A tryptophan on a strand is the most distinctive residue at this site on the target, Lineage-specific thermal regulator protein. Charged side chains lie near it, and the rest of the site is largely helical. All structures here are models, and every effect on binding is an estimate that no experiment has tested.

Target sequence: MPPSGDAPRVDVLPGTLEIIVLRVLATMGAQHAYGVAARIEQAADDAIRLNQGTLYPALVRLEQKGWIKGTWQTTENNREAKYYAITKAGTRGLAEQSEWWQRSAALVNRLLTDDAQ

Starting minibinder sequence: ELEALADRMDPRLGREIINSAYFLLDYFEAHEGSVRASRELERALDRFHEAVRRGRPLREPYRGWVRAFDAFVDEYPEYEEPMLAGVRAIVAQ

Predicted complex (target, then binder):
């Protein structure tokens, strides 16, 4: 049986982090990397820790695929920060991956629970 | 690891590393607060950033940041691998 909601932390499954990042950017609009991490951790009630070692490679991959676009902006402290926005290609990718995930999750759930019904 | 990049540091690579390093600082301050080690790390990063912005030589400001990062992870070792993984991703692209 999978752990309960209060179980030890787990890593996000490979490939699913990108879907989650795209969803956050589609919902919130353009965000810098920390803003994305903070939102994901908040939504997961801190069950997932997203440091730059996990999140930054996902941002790099999404940008290389053209699914997000980074734009450099100067912040109030004269720092440059890269703000990421979802692209049209990213929106299509999010929709496709979300549908695939929903079908896959429904299948797994049916297999795990149908014999118990 | 980080030190080896000093000889190939350029403005494009520098900007990406700076973006990742500010992420680390923002993350750290949100979870641990502002402490002397993080403020010293930020000052070194600001100097490296300024060199990139002004088109100045990057080797020494970058190495200054590396030294500050090494001192920072002596106190907060759990932040070392996250930074290295981020830099590896930047370099691999």
């Amino acid at each position: 049986m999978p752990p309960s909601g209060d179980a030890p932390r787990v890593d996000v499954l490979p490939g699913t982090l990108e879907i989650i990042v795209l969803r956050v950017l589609a919902t919130m609009g353009a965000q810098h990397a920390y803003g994305v991490a903070a939102r994901i951790e908040q939504a997961a009630d801190d069950a997932i820790r997203l440091n730059q070692g996990t999140l930054y490679p996902a941002l790099v991959r999404l940008e290389q695929k053209g699914w997000i676009k980074g734009t450099w902006q100067t912040t109030e402290n004269n720092r440059e920060a890269k703000y990421y926005a979802i692209t049209k290609a990213g929106t299509r990718g999010l929709a496709e991956q979300s549908e695939w995930w929903q079908r896959s999750a429904a299948l797994v759930n049916r297999l795990l629970t149908d014999d118990a019904q | 690891e980080l030190e080896a990049l000093a000889d190939r540091m350029d403005p494009r690579l520098g900007r990406e590393i700076i973006n990742s390093a500010y992420f680390l600082l923002d993350y750290f301050e949100a979870h641990e607060g502002s402490v002397r080690a993080s403020r010293e790390l930020e000052r070194a990063l600001d100097r490296f950033h300024e060199a990139v912005r002004r088109g100045r030589p990057l080797r020494e400001p970058y190495r200054g940041w590396v030294r500050a990062f090494d001192a920072f992870v002596d106190e907060y070792p759990e932040y070392e691998e996250p930074m290295l993984a981020g830099v590896r991703a930047i370099v691999a692209q």

The binder's second helix runs across the site, from target Trp72 past Tyr56 to Tyr34, with its third and fifth helices on the flanks. Each mutant carries edits to the binder and is compared with the incumbent, the best design so far.

## Mutant 1

With p.Glu42Arg, predicted affinity is essentially unchanged, and the incumbent stays. Glu42, on the third helix, forms a salt bridge with target Arg79, whereas arginine finds no lasting partner. The bridge appears dispensable, though new contacts elsewhere, including one between binder Glu32 and target Arg49, may compensate.

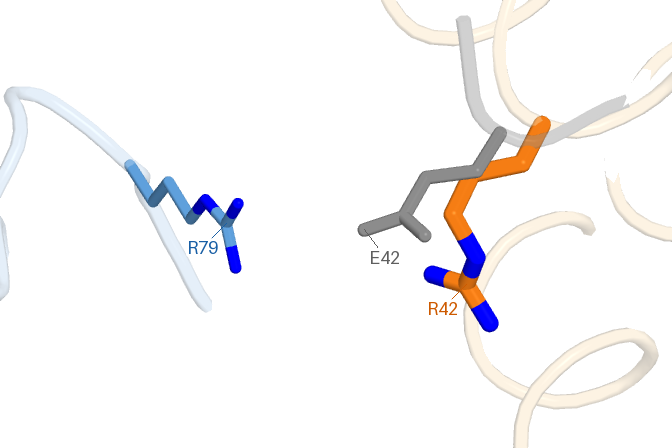
The p.Glu42Arg edit near target Arg79, with the old side chain gray, the new one orange and target residues blue. These views use one predicted model apiece and draw its polar contacts as dashes; the discussion ignores those that don't recur across predictions.

## Mutant 2

Together, p.Asn19Trp and p.Arg53Lys are predicted to diminish binding sharply. The mutant cannot be placed reliably on the target. Asn19, on the second helix, normally hydrogen-bonds to target Tyr56 and the Lys82 backbone while lying against Trp72; binder Arg53 only grazes target Asn78. Crowding a snug polar site with tryptophan is the likelier cause, though neither edit is isolated.

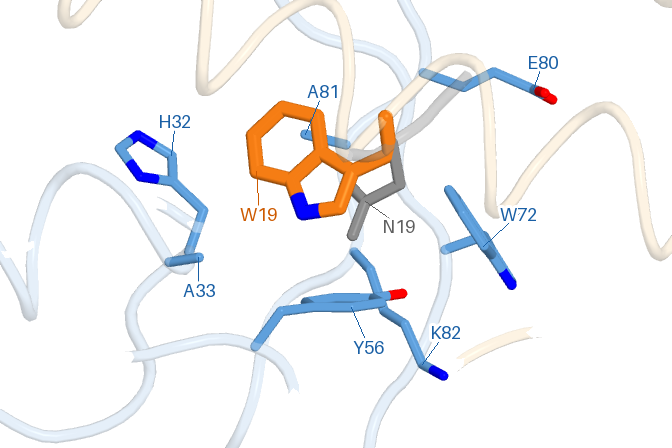
The p.Asn19Trp edit among target Tyr56, Trp72 and Lys82.

## Mutant 3

The pair p.His49Tyr and p.Gly64Ala is computed to be favorable and becomes the incumbent. On the third helix, tyrosine repeats histidine's packing against target Arg79 and Glu80 and its hydrogen bond to the Glu80 backbone. Binder position 64 stays off the interface, while Phe23 gains contact with target Tyr56. The larger ring may cover more surface, or alanine may steady the fourth helix; the contacts do not decide.

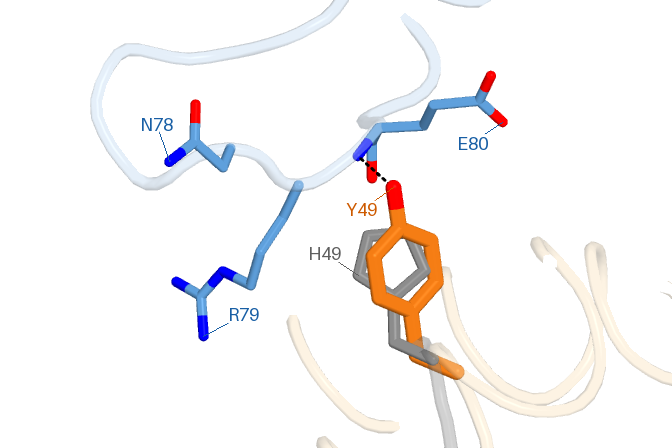
The p.His49Tyr edit beside target Asn78, Arg79 and Glu80.

## Mutant 4

Predicted affinity is much lower with p.Arg15Phe and p.Leu24Ala, both on the second helix. Phenylalanine still rests on target Trp72 but cannot make arginine's salt bridge to Glu80. Alanine contacts target Gln52, which leucine only brushes, and binder His31 loses its hydrogen bond to target Glu41. The missing charge is a plausible cause, although removing leucine could also loosen the binder's fold.

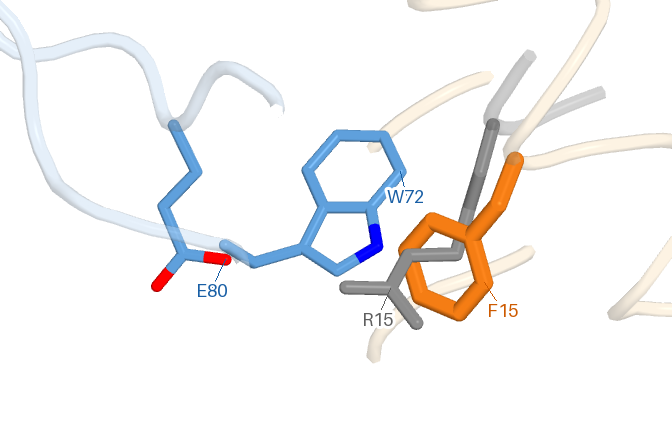
The p.Arg15Phe edit beside target Trp72 and Glu80.

## Mutant 5

For p.Arg15Trp with p.Asp26Phe, the predicted effect is strongly negative. Again an aromatic ring keeps the contact with target Trp72 and forfeits the Glu80 bridge. Farther along the helix, phenylalanine only skims target Tyr34, where aspartate sits firmly. Binder Asn19 also loses its bond to the target Lys82 backbone. Either edit could be responsible.

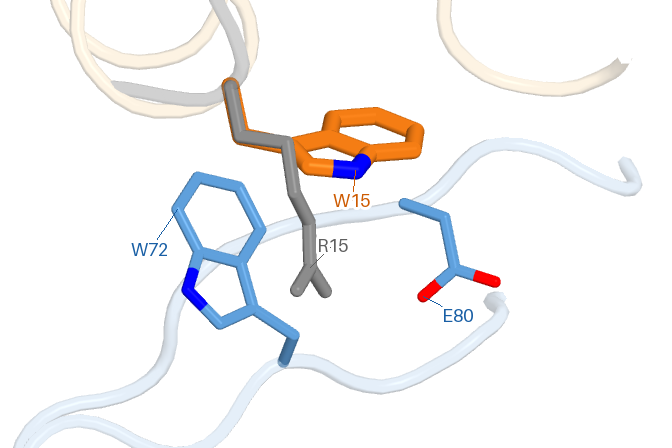
The p.Arg15Trp edit beside target Trp72 and Glu80.

## Mutant 6

Combining p.Phe23Tyr and p.Met83Leu is predicted to boost binding, and both edits carry forward. Position 23, central on the second helix, keeps its ring against target Ala33, Tyr34, Ala37, Leu55 and Tyr56, a largely hydrophobic patch, but no longer packs against Gln52. On the fifth helix, leucine gives up methionine's faint touch on that same glutamine. These contacts do not explain the gain, and neither edit can claim it alone.

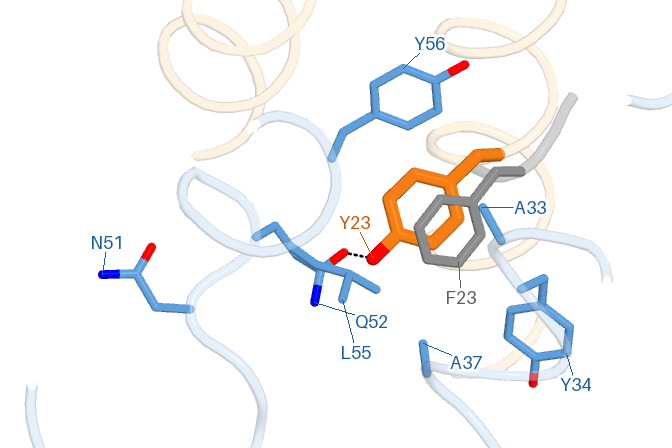
The p.Phe23Tyr edit among target Ala33, Tyr34, Ala37, Gln52, Leu55 and Tyr56.

## Mutant 7

The edits p.Tyr27Phe and p.Gln93Trp are computed to be highly unfavorable. Tyr27, on the second helix, lies against target Tyr34, Ala37, Glu41 and Gln52 and hydrogen-bonds to Glu41. Phenylalanine retains only Gln52, suggesting that the hydroxyl holds the ring in place. At the binder's C-terminus, tryptophan extends glutamine's contact with target Val60 to Glu63 and Gln64, so the extra surface either harms or fails to compensate.

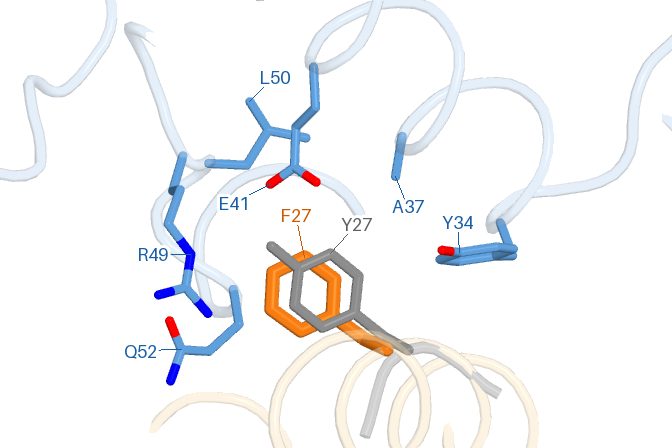
The p.Tyr27Phe edit near target Tyr34, Ala37, Glu41 and Gln52.

## Mutant 8

Binding is predicted to diminish greatly with p.Arg15Gln and p.Ile90Leu. No dependable binding mode emerges. In the incumbent, Arg15 engages target Trp72 and Glu80, and Ile90 on the fifth helix leans on target Tyr56. Losing the charge looks more disruptive than reshaping a hydrophobic side chain, but this remains an inference.

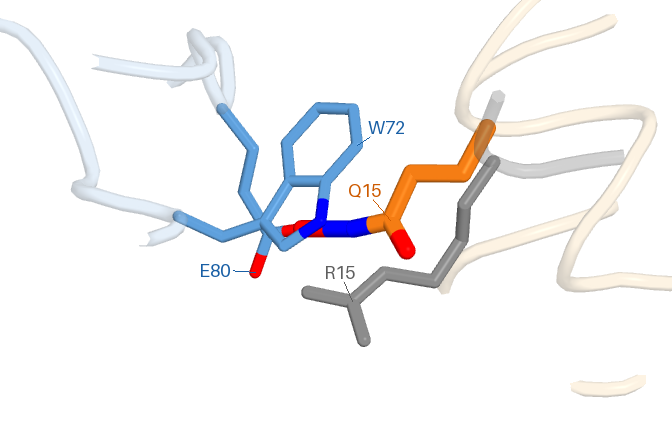
The p.Arg15Gln edit near target Trp72 and Glu80.

## Mutant 9

With p.Glu16Arg and p.Glu42Gln, predicted affinity is far lower. The binder's position becomes uncertain. The original glutamates form salt bridges, Glu16 with target Lys82 and Glu42 with target Arg79. Since position 42 tolerates even charge reversal in mutant 1, suspicion falls on Arg16, which would face a lysine of like charge.

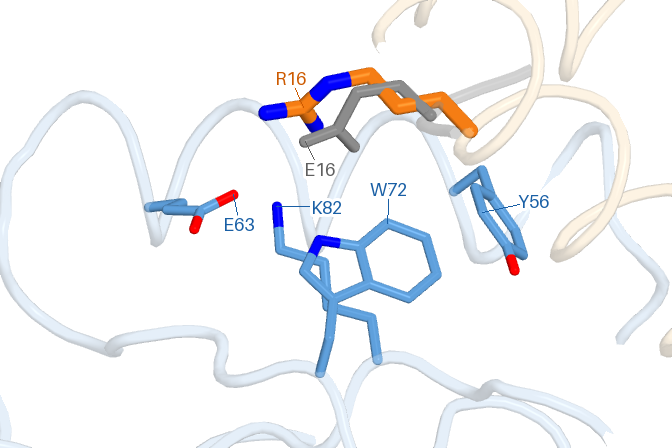
The p.Glu16Arg edit near target Tyr56, Trp72 and Lys82.

## Mutant 10

The predicted effect of p.Arg15Glu and p.Tyr27Thr is markedly negative. Glutamate still touches target Trp72 but replaces attraction to Glu80 with probable repulsion. Threonine hardly reaches target Tyr34 and abandons tyrosine's other contacts, including the bond to Glu41. Binder His31 also lets go of Glu41. New hydrogen bonds from binder Glu16 to target Tyr56 evidently do not offset these losses.

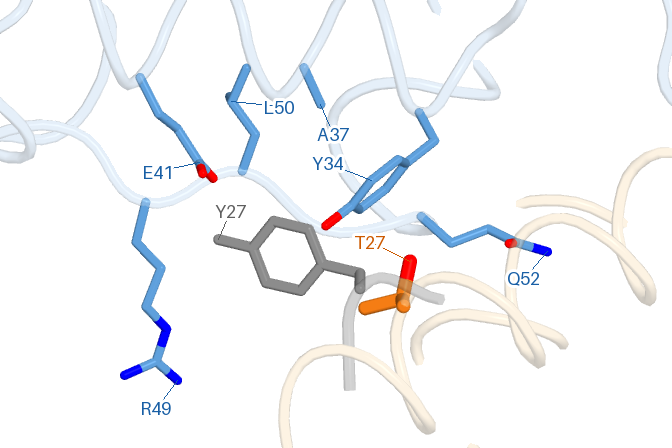
The p.Tyr27Thr edit near target Tyr34, Ala37, Glu41 and Gln52.

## Mutant 11

On its own, p.Tyr22Trp is computed to be very unfavorable. Both rings pack from the second helix against target Arg79, a natural partner for an aromatic face. With tryptophan, however, binder Asn19 loses its contact with target Lys82 and its hydrogen bonds to that residue's backbone and to Tyr84. The bulkier ring probably displaces this neighboring polar network.

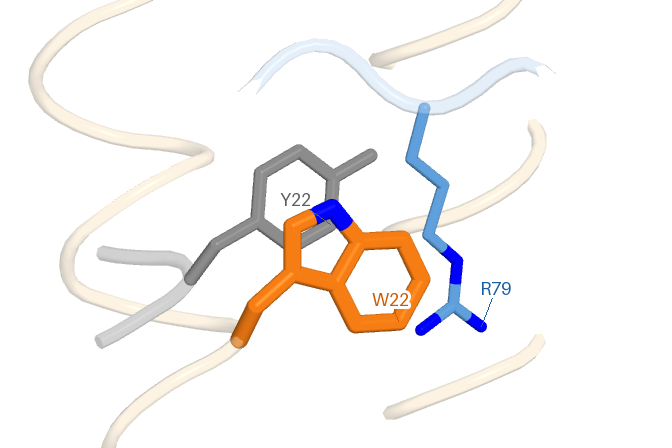
The p.Tyr22Trp edit beside target Arg79.

## Mutant 12

Predicted affinity is much lower for p.Tyr22Glu with p.Glu32Asp. Glutamate exchanges ring packing for a salt bridge to target Arg79, and aspartate drops a marginal contact with target Arg49. Meanwhile binder Tyr23 leaves target Tyr56, and Tyr27 loses its bond to target Glu41. An exposed charge pair may position the helix less well than a ring does, though the second edit could contribute.

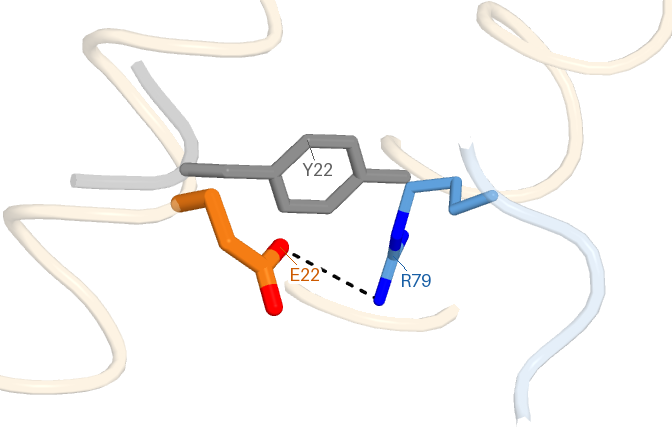
The p.Tyr22Glu edit beside target Arg79.

## Mutant 13

The pair p.Tyr22Phe and p.Pro82Val has a roughly neutral predicted effect and is not retained. Phenylalanine packs against target Arg79 just as tyrosine does. On the fifth helix, valine keeps proline's contact with target Gln52 but loses Gly53. Unless the edits cancel, position 22 seems to need a six-membered ring more than a hydroxyl.

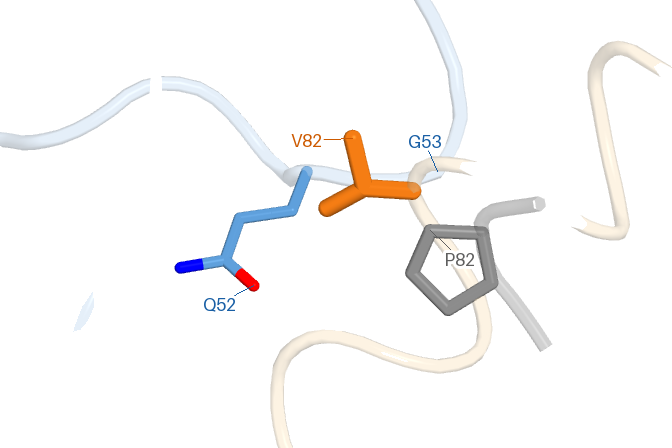
The p.Pro82Val edit beside target Gln52 and Gly53.

## Mutant 14

The lone edit p.Asp26Trp is predicted to diminish binding substantially. Tryptophan keeps aspartate's contact with target Tyr34 and adds His32. Yet binder Asn19 loses target Tyr84, Tyr23 loses target Tyr56, and Tyr27 loses target Ala37. As with phenylalanine in mutant 5, a large ring here may unseat the helix, and it also removes a negative charge near target Arg79.

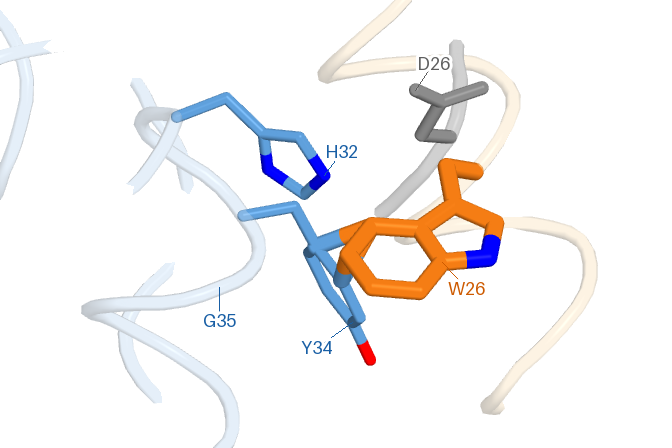
The p.Asp26Trp edit beside target His32, Tyr34 and Gly35.

## Mutant 15

For p.Arg15His with p.Tyr27Ile, predicted affinity is far lower. The model settles on no trustworthy arrangement. Histidine is short and mostly uncharged, a poor substitute for arginine opposite target Glu80, and isoleucine cannot offer tyrosine's hydrogen bond to target Glu41. Both ends of the second helix probably lose their hold.

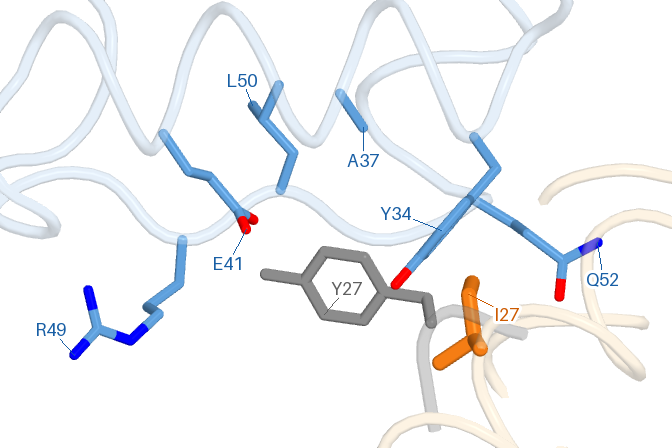
The p.Tyr27Ile edit near target Tyr34, Ala37, Glu41 and Gln52.

## Mutant 16

Pairing p.Glu16Tyr with p.Ala89Ile has a strongly negative predicted effect. The modeled complex is too uncertain to yield contacts. Tyrosine removes the charge that pairs with target Lys82, and isoleucine adds bulk where alanine on the fifth helix fits against target Pro57 and Val60. Either could be to blame.

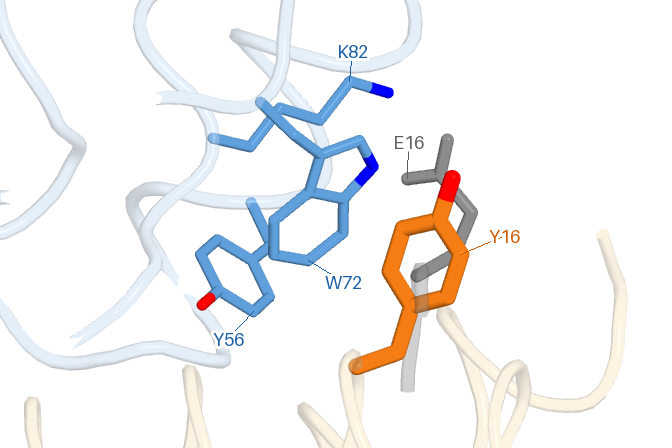
The p.Glu16Tyr edit near target Tyr56, Trp72 and Lys82.

## Mutant 17

Predicted affinity is higher with p.Ser20Leu alone, making this mutant the incumbent. Serine and leucine both pack from the second helix against target Tyr56, and binder Tyr49 loses its packing against target Glu80. No new partner explains the gain. Leucine plausibly buries more of the target's aromatic ring, and it also favors helix formation.

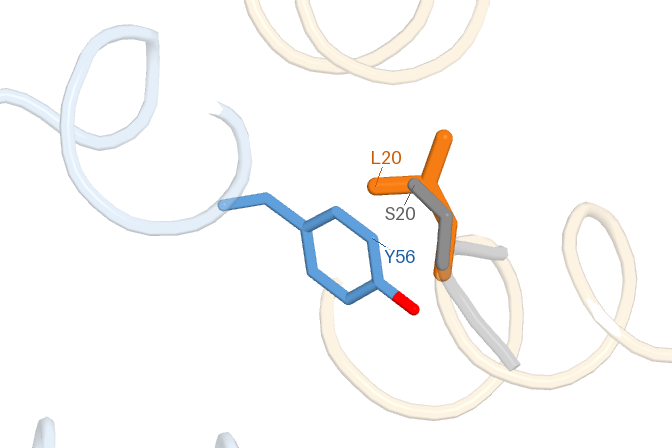
The p.Ser20Leu edit beside target Tyr56.

## Mutant 18

Together, p.Tyr27His and p.Gly86Arg are computed to be severely unfavorable. No convincing placement is found. In the incumbent, Tyr27 hydrogen-bonds to target Glu41 and Gln52, a span histidine may be too short to cover. Gly86, on the fifth helix, lies just within reach of target Tyr56 and Pro57, where arginine may lack room. Their effects cannot be separated.

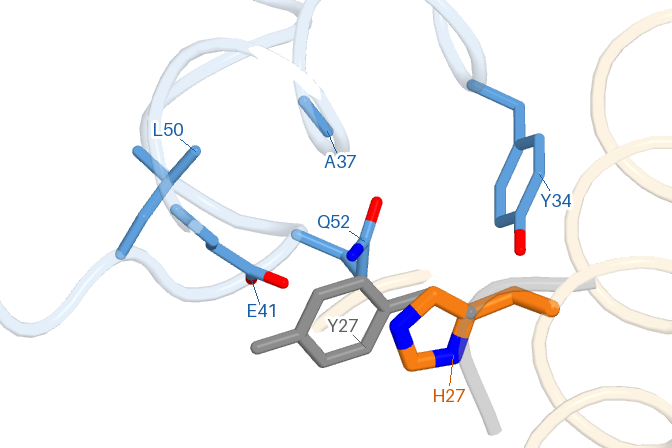
The p.Tyr27His edit near target Tyr34, Ala37, Glu41 and Gln52.

## The resulting design

Mutant 17 is the best overall, with a confidently modeled interface and much higher predicted affinity than the start. It carries p.Ser20Leu, p.Phe23Tyr, p.His49Tyr, p.Gly64Ala and p.Met83Leu.

Final sequence: ELEALADRMDPRLGREIINLAYYLLDYFEAHEGSVRASRELERALDRFYEAVRRGRPLREPYRAWVRAFDAFVDEYPEYEEPLLAGVRAIVAQ

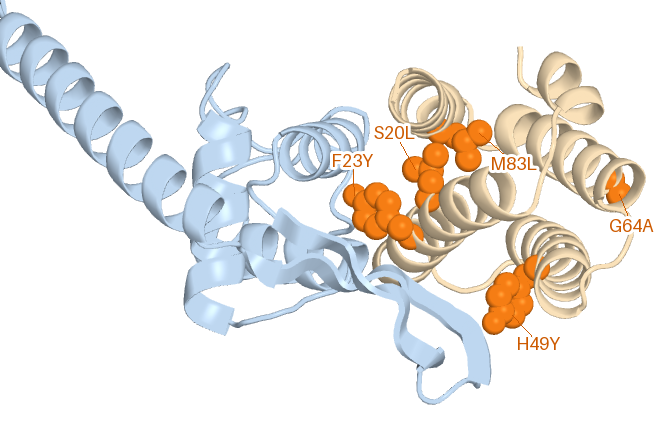
The whole final complex, with the target pale blue, the binder pale orange and side chains that differ from the start as orange spheres.

## What this target wants

The predictions favor a second helix with nonpolar packing at its center and matched polar groups toward its ends. Binder Leu20 covers target Tyr56, and Tyr23 fills the patch around target Ala33, Tyr34, Ala37 and Leu55. At one end, binder Arg15 meets target Trp72 and Glu80, Glu16 pairs with target Lys82, and compact Asn19 bonds to target Tyr56, Tyr84 and the Lys82 backbone. At the other, binder Tyr27 bonds to target Glu41 and Gln52. Every mutant altering position 15, 16, 19 or 27 is predicted to bind much worse, although each includes a second edit.

Around target Arg79, the models favor tyrosine or phenylalanine at binder position 22, aspartate at 26 and, less certainly, tyrosine at 49, while the charge at 42 matters little. Small residues at binder positions 86 and 89 appear the safer choice against target Pro57.

The predictions argue most directly against tryptophan at positions 22 and 26, and more tentatively against removing the charges at 15 and 16 or the hydroxyl at 27. Added bulk appears worthwhile only where it leaves the surrounding hydrogen bonds intact.